Scientist: The target is the flagellar protein FliT from Halomonadaceae: MTQEQVLDAYESLRERSNRMLEWARLEDWDSLVNEESRYVIEVERLSKLDPGLSLDVTQQERKAELLEQILEQDMEIRQRLVERRDALSELIGVSQRKRDLNRAYRPLGKVSHLPKGRT

The starting nanobody, numbered sequentially rather than by an antibody scheme, is: EVQLLESGGGEVQPGGSLRLSCAASGFTVSSAIMSWYRQAPGKQREWVSHIFRSGNKFYAESVKGRFTISRDNAKNTLYLQMSSLRAEDTAVYYCARISVNLLGIYEVWGQGTLVTVKP

Structure prediction before any mutation:
């Protein structure tokens, strides 16, 4: 991929992450779940992109800004999903342990599986 | 030559409080994603908290409500205020700066400060 194609792919990913965040804020879990698999595929593709392509300083700064926005949005999406799971557990009185929610989510470009919404 | 120097660790009773400091040099803490991690003996390093350039803060579920990340731009220092400490919080705590570039996620780490919560 060219340098421009890489930056356009990061911009596209940021836009998808923003749509997912909007759906999480609106509690539209069906829309969020429908987009999750495409989001994960795009993140993995970009995380493997271009050990051999050189960006200039301005392009590196733009990529860093886009990735920071993506990571920040992902952190809020995950936080809202955890809050939803906790609220559902309280409502139905089931003491389902929140065990696998303690997996560290790092700004490494690596995406942990987002918990699926409940129907 | 980026450097991070943690301090403020020590021994504390359960339920006690500590404030960790991370003095930064070679960059401005407000211009980066700053983080705390911890590693208990014999365990993998675990993410604790992030503060993004925007000022948005995120916490691991195990510390949410008990720990607060903050920064003082005038002193170029990152803080972790820990309260309601438990035996499972015993670990070496590391300050980190998170950077993103073409080669992936780049982390600069401090040497760590030990926190021991006596049983």
């Amino acid at each position: 991929m060219t340098q421009e194609q890489v930056l356009d792919a990061y911009e596209s990913l940021r836009e998808r992450s923003n749509r997912m965040l909007e759906w999480a804020r609106l509690e539209d879990w069906d829309s969020l779940v429908n987009e999750e698999s495409r989001y994960v595929i795009e993140v993995e593709r970009l995380s493997k992109l271009d050990p051999g392509l050189s960006l200039d300083v301005t392009q590196q700064e733009r990529k860093a800004e886009l990735l920071e926005q993506i990571l920040e949005q992902d952190m809020e999406i995950r936080q809202r999903l955890v809050e939803r799971r906790d609220a559902l557990s309280e409502l139905i009185g089931v003491s389902q342990r929140k065990r696998d929610l303690n997996r560290a989510y790092r700004p490494l470009g690596k995406v942990s599986h987002l918990p699926k919404g409940r129907t | 030559e980026v450097q991070l120097l943690e301090s403020g660790g020590g021994e504390v009773q359960p339920g006690g409080s500590l404030r960790l400091s991370c003095a930064a040099s070679g960059f401005t803490v407000s211009s980066a994603i700053m983080s705390w991690y911890r590693q208990a003996p014999g365990k993998q390093r675990e993410w604790v908290s992030h503060i993004f350039r925007s000022g948005n803060k995120f916490y691991a579920e195990s510390v949410k409500g008990r720990f607060t990340i903050s920064r003082d731009n005038a002193k170029n220092t990152l803080y972790l205020q820990m309260s309601s400490l438990r035996a499972e919080d015993t670990a070496v705590y590391y300050c980190a700066r998170i950077s993103v570039n073409l080669l992936g996620i780049y982390e600069v780490w401090g040497q760590g400060t030990l926190v021991t919560v006596k049983p």

All structures and outcomes here are expectations from a prediction model, not measurements, and real binding may differ.

What does the binder mutation I105E do?

Colleague: Ile105, in CDR3, has no stable contact with the target. Predicted affinity rises, and this mutant becomes the parent. The pose shifts, but Glu105 finds no lasting partner either, so contacts don't explain the gain.

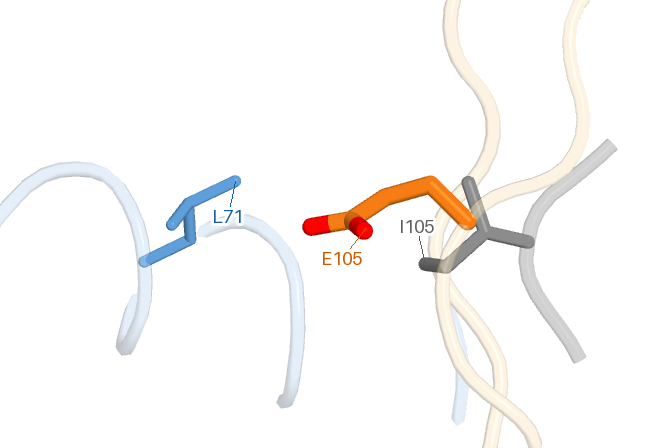
I105E near target Leu71, with the old side chain in gray overlaid on the new pose, the new one in orange and the target in blue. Throughout, dashed lines are the polar contacts of just the one model drawn; the discussion ignores those that don't recur across predictions.

Scientist: And G104S, next door?

Colleague: Gly104 also lacks a consistent contact. Predicted affinity is about the same, so the parent stays. Serine doesn't engage the target either.

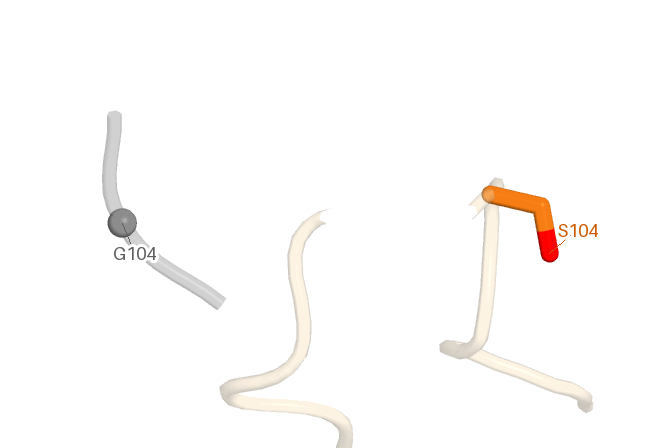
G104S, with no target residue near enough to draw.

Scientist: What about R53N with L102F?

Colleague: Arg53, in CDR2, lies against target Glu68 and forms a salt bridge with it, while Leu102, in CDR3, grazes target Tyr10, Asp50, Lys63 and Leu67. The mutant is far less likely to bind, by the model, and has no reliable placement. Losing the charge pair or adding a bulky ring could each be responsible.

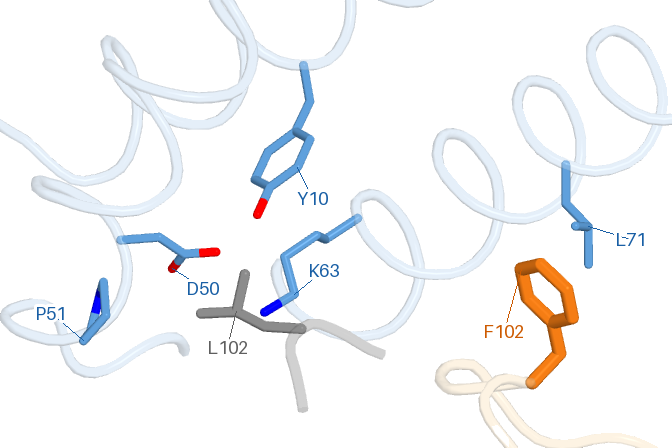
L102F overlaid on the parent's pose, with target Tyr10, Asp50, Pro51, Lys63 and Leu71.

Scientist: How does L103G fare?

Colleague: Leu103, in CDR3, has no regular partner in this parent. The mutation is computed to be roughly neutral and isn't kept. Glycine holds no contact, but as the pose shifts, binder Phe58 meets target Gln79 and binder Arg53 loses its packing against Glu68. Those changes may offset each other.

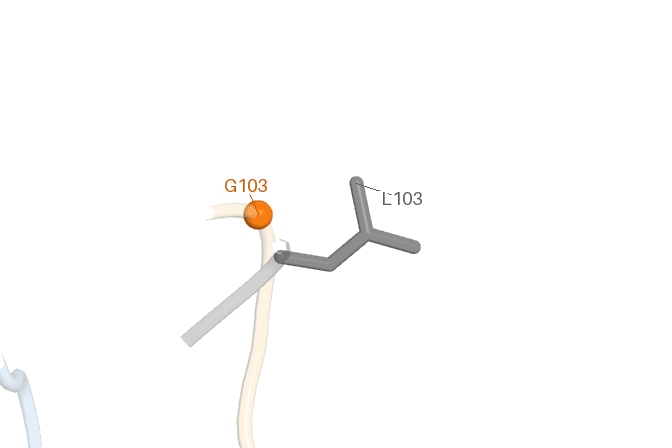
L103G, with no target residue within drawing range.

Scientist: What happens with F52I?

Colleague: Phe52, in CDR2, rests on Leu71, Glu72 and Met75 of a target helix. Predicted affinity falls sharply, and the model cannot settle on a pose. A smaller, branched side chain probably cannot cover the surface that the flat ring does.

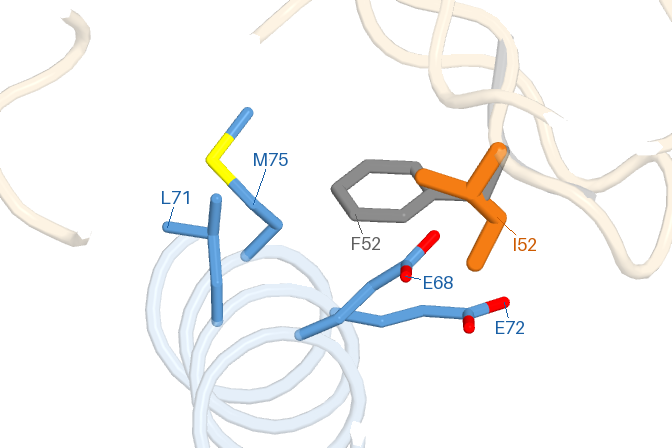
F52I overlaid on the parent's pose, with target Glu68, Leu71, Glu72 and Met75.

Scientist: And N101Q?

Colleague: Asn101, in CDR3, just brushes target Leu67. The mutant is predicted to bind better and becomes the parent. Gln101 makes the same light contact, but the pose shifts: binder Val100 now packs against target Leu71, and binder Leu102 against Val43, while binder Arg53 loses its packing with Glu68. The gain may come indirectly, through the added hydrophobic contact.

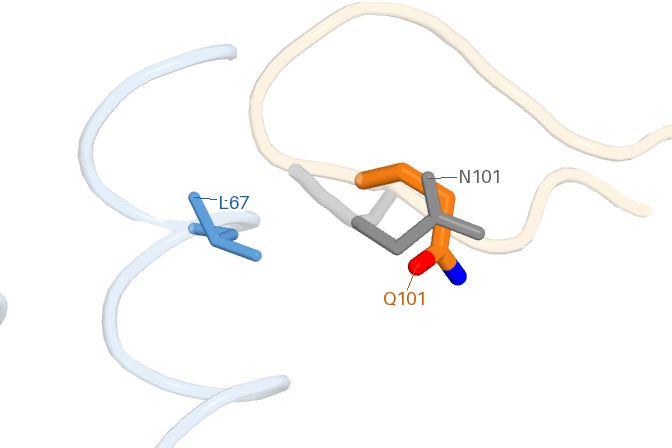
N101Q beside target Leu67.

Scientist: What does F52M do?

Colleague: Phe52 still covers target Leu71, Glu72 and Met75. The swap is computed to be strongly unfavorable, leaving the pose uncertain. Methionine is hydrophobic but flexible, which suggests that this site needs shape as well as greasiness.

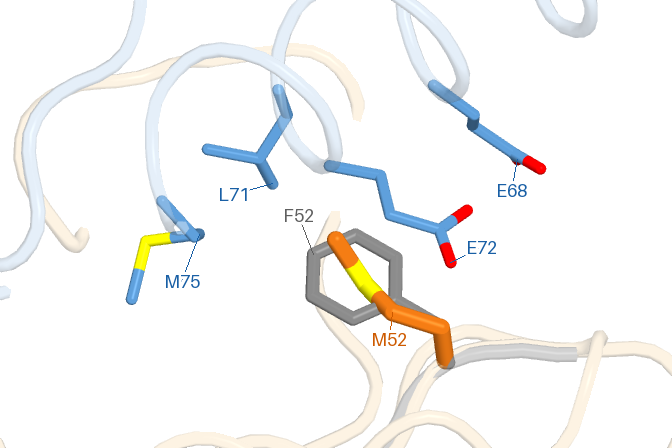
F52M overlaid on the parent's pose, with target Glu68, Leu71, Glu72 and Met75.

Scientist: How about R53N with G104L?

Colleague: Arg53 retains its salt bridge to target Glu68, and Gly104 has no stable contact. Predicted affinity falls steeply, with no dependable pose. Both mutants containing R53N fare badly, hinting that the bridge matters, but neither isolates it. Leucine could also restrict a loop that glycine leaves flexible.

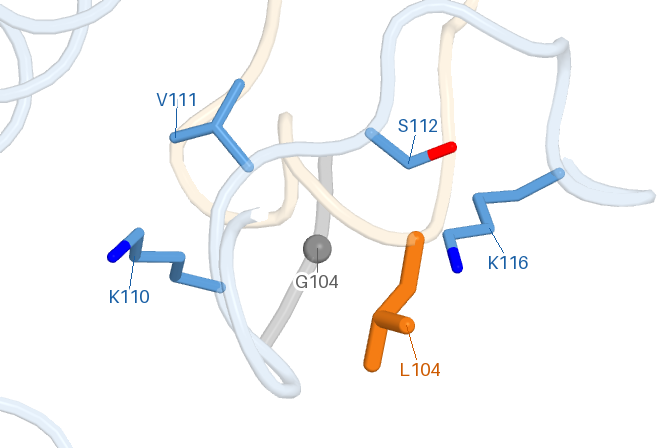
G104L overlaid on the parent's pose, with target Lys110, Val111, Ser112 and Lys116.

Scientist: And I33V with S99I?

Colleague: Ile33, in CDR1, sits against target Glu68, while Ser99, in CDR3, has no lasting partner. The pair is computed to be favorable, and both mutations enter the parent. The pose shifts, with Val33 still against Glu68 and Ile99 still unengaged. These contacts don't explain the gain, and neither mutation can take the credit alone.

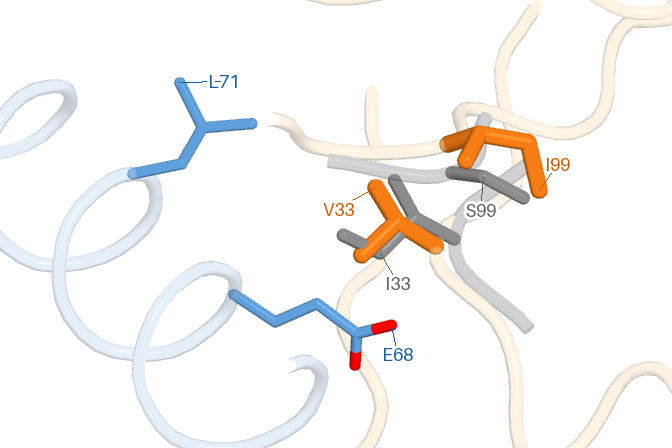
I33V and S99I, with target Glu68 and Leu71.

Scientist: What about F52Y with L102Y?

Colleague: Phe52 lies on target Leu71, Glu72 and Met75, and Leu102 now nestles among target Tyr10, Val43, Leu46 and Ser47. This mutant is predicted to bind far worse, and the model cannot place it reliably. Each tyrosine brings extra bulk and a hydroxyl to a largely nonpolar patch, so either could be at fault.

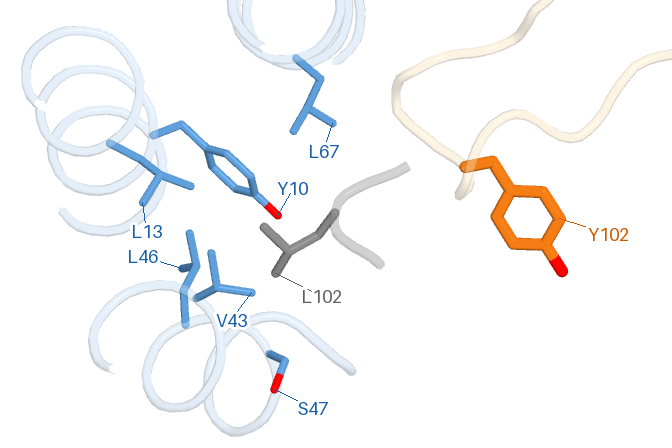
L102Y overlaid on the parent's pose, with target Tyr10, Leu13, Val43, Leu46, Ser47 and Leu67.

Scientist: What does L103G do in this parent?

Colleague: Leu103 now leans on target Ser47. Predicted affinity falls, as glycine loses that contact and the pose shifts. The same mutation is neutral in the earlier parent, so the leucine seems to matter only once it reaches the target.

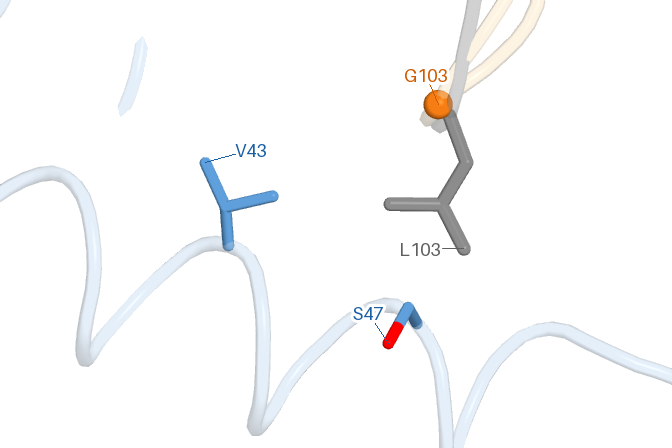
L103G, with target Val43 and Ser47.

Scientist: And F58N?

Colleague: Phe58, in CDR2, presses against target Met75 and Glu76. By the model, the mutant is much less likely to bind, and no clear pose emerges. Small, polar asparagine probably cannot replace the ring's packing against methionine.

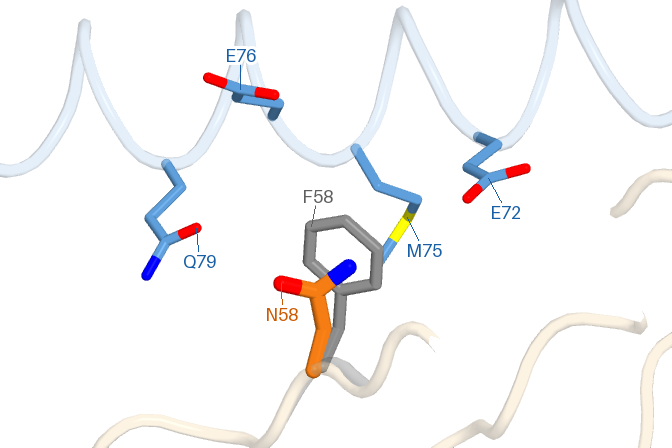
F58N overlaid on the parent's pose, with target Glu72, Met75, Glu76 and Gln79.

Scientist: How does V33R fare?

Colleague: Val33 touches target Glu68. Arginine is computed to be highly unfavorable, with no trustworthy pose. It could in principle pair with glutamate, but it may be too long for a space that accepts valine or isoleucine.

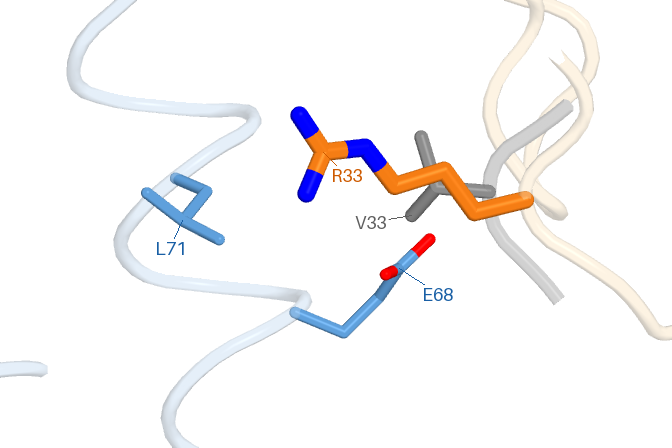
V33R, with target Glu68 and Leu71.

Scientist: What happens with F52W?

Colleague: Phe52 has the same target partners, Leu71, Glu72 and Met75. Predicted affinity falls a long way, and the placement becomes uncertain. Since isoleucine, methionine and now a larger aromatic all fare badly, the site appears to fit phenylalanine's size and shape closely.

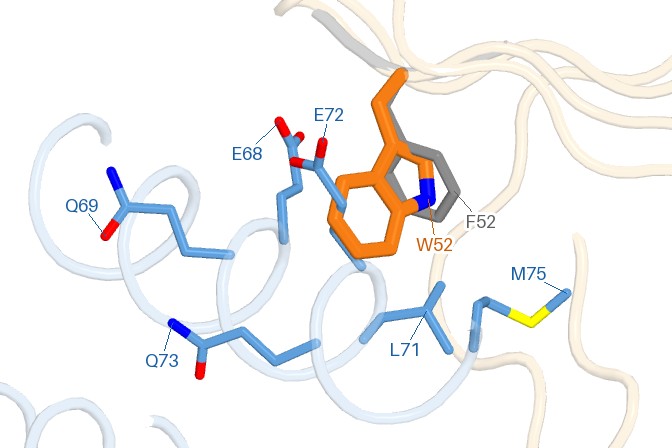
F52W overlaid on the parent's pose, with target residues including Leu71, Glu72 and Met75.

Scientist: And L102D?

Colleague: Leu102 occupies the patch of target Tyr10, Val43, Leu46 and Ser47. The mutant is predicted to bind worse. In a shifted pose, Asp102 forms a salt bridge with target Lys63 instead, and binder Val100 loses its packing against Leu71. The charge pair apparently doesn't repay the lost hydrophobic contact.

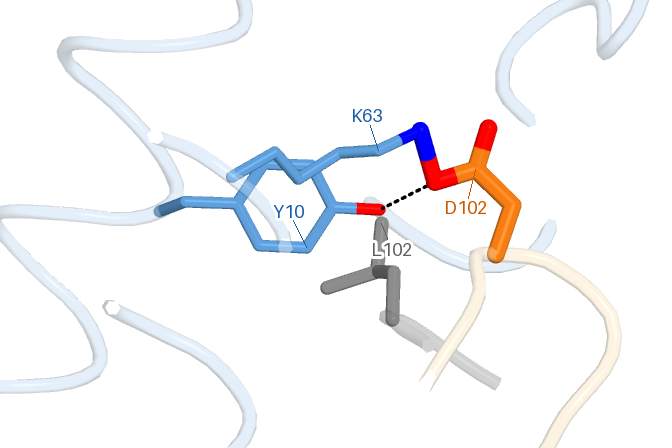
L102D, with target Tyr10 and Lys63.

Scientist: What about V100Y?

Colleague: Val100, in CDR3, fits against target Leu67, Glu68 and Leu71. Binding becomes far less likely, by the model. The pose shifts and Tyr100 keeps only Leu71, suggesting that the ring is too large to sit snugly against the helix.

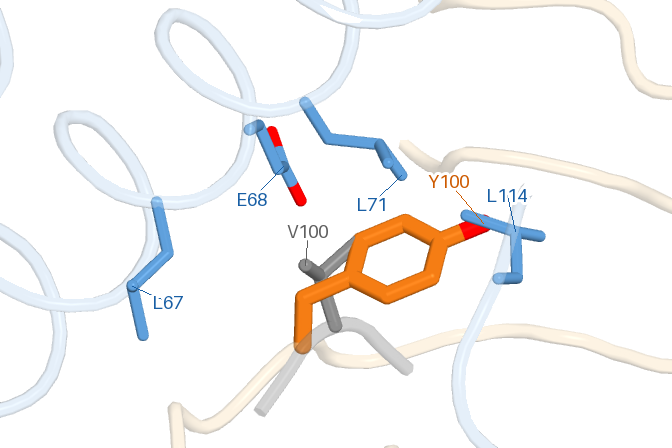
V100Y, with target Leu67, Glu68, Leu71 and Leu114.

Scientist: What does N56R do?

Colleague: Asn56, in CDR2, hydrogen-bonds to target Glu72. Predicted affinity falls sharply. Arg56 makes a salt bridge with Glu72, but the binder adopts a different pose. Making room for the long side chain probably disturbs the rest of the interface.

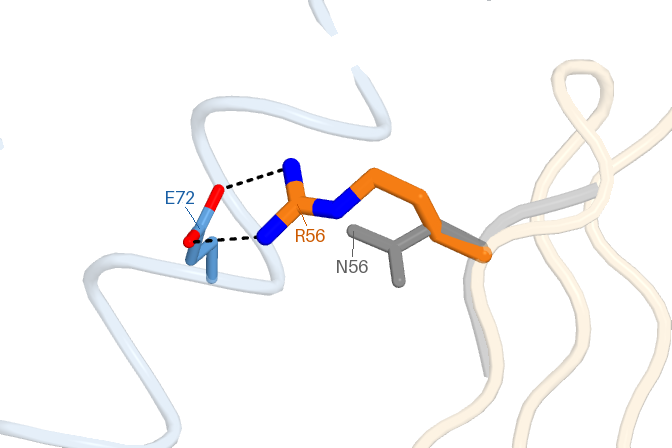
N56R beside target Glu72.

Scientist: And N56T?

Colleague: The parent's Asn56 has that same hydrogen bond to target Glu72. This mutant is predicted to bind about equally well, so the parent stays. Thr56 preserves the bond, suggesting that a short hydrogen-bond donor is enough.

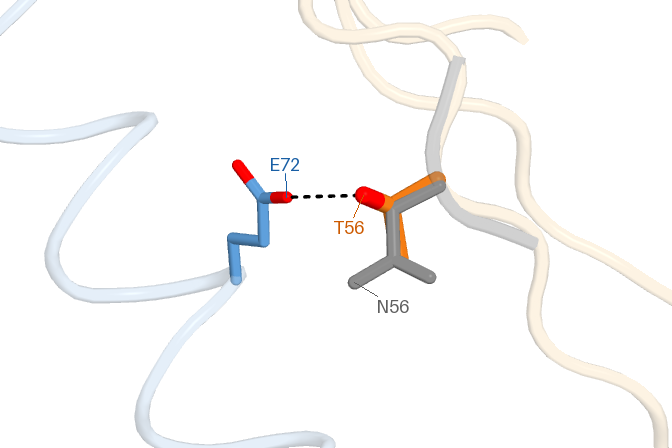
N56T beside target Glu72.

Scientist: Which design comes out best overall?

Colleague: The one carrying I33V, S99I, N101Q and I105E, which is predicted to bind far better than the start and has a confidently modelled interface. Its sequence is: EVQLLESGGGEVQPGGSLRLSCAASGFTVSSAVMSWYRQAPGKQREWVSHIFRSGNKFYAESVKGRFTISRDNAKNTLYLQMSSLRAEDTAVYYCARIIVQLLGEYEVWGQGTLVTVKP

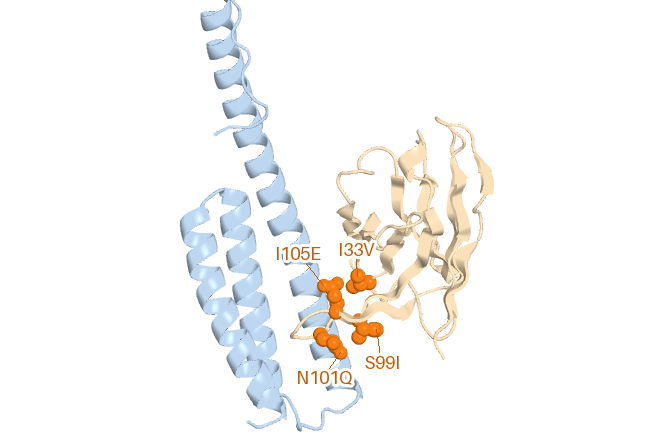
The whole final complex, with the target in pale blue, the binder in pale orange and the side chains that differ from the start as orange spheres.

Scientist: So what does this target want from a binder?

Colleague: The predictions favor closely fitted hydrophobic packing along the target helix from Leu67 to Glu76. That means phenylalanine at binder positions 52 and 58, with Trp47 and His50 also against target Met75, and compact nonpolar side chains at 33 and 100. Binder leucines at 102 and 103 extend the interface over the patch around target Val43 and Ser47.

For the target's acidic residues, the favored design pairs binder Arg53 with Glu68 and offers Glu72 short donors: Ser54, plus asparagine or threonine at 56. The predicted gains come from mutants that preserve these contacts and alter CDR3 residues with little or no contact of their own.

The predictions argue against replacing either phenylalanine, putting large side chains at 33, 56 or 100, or trading a good fit for a new salt bridge.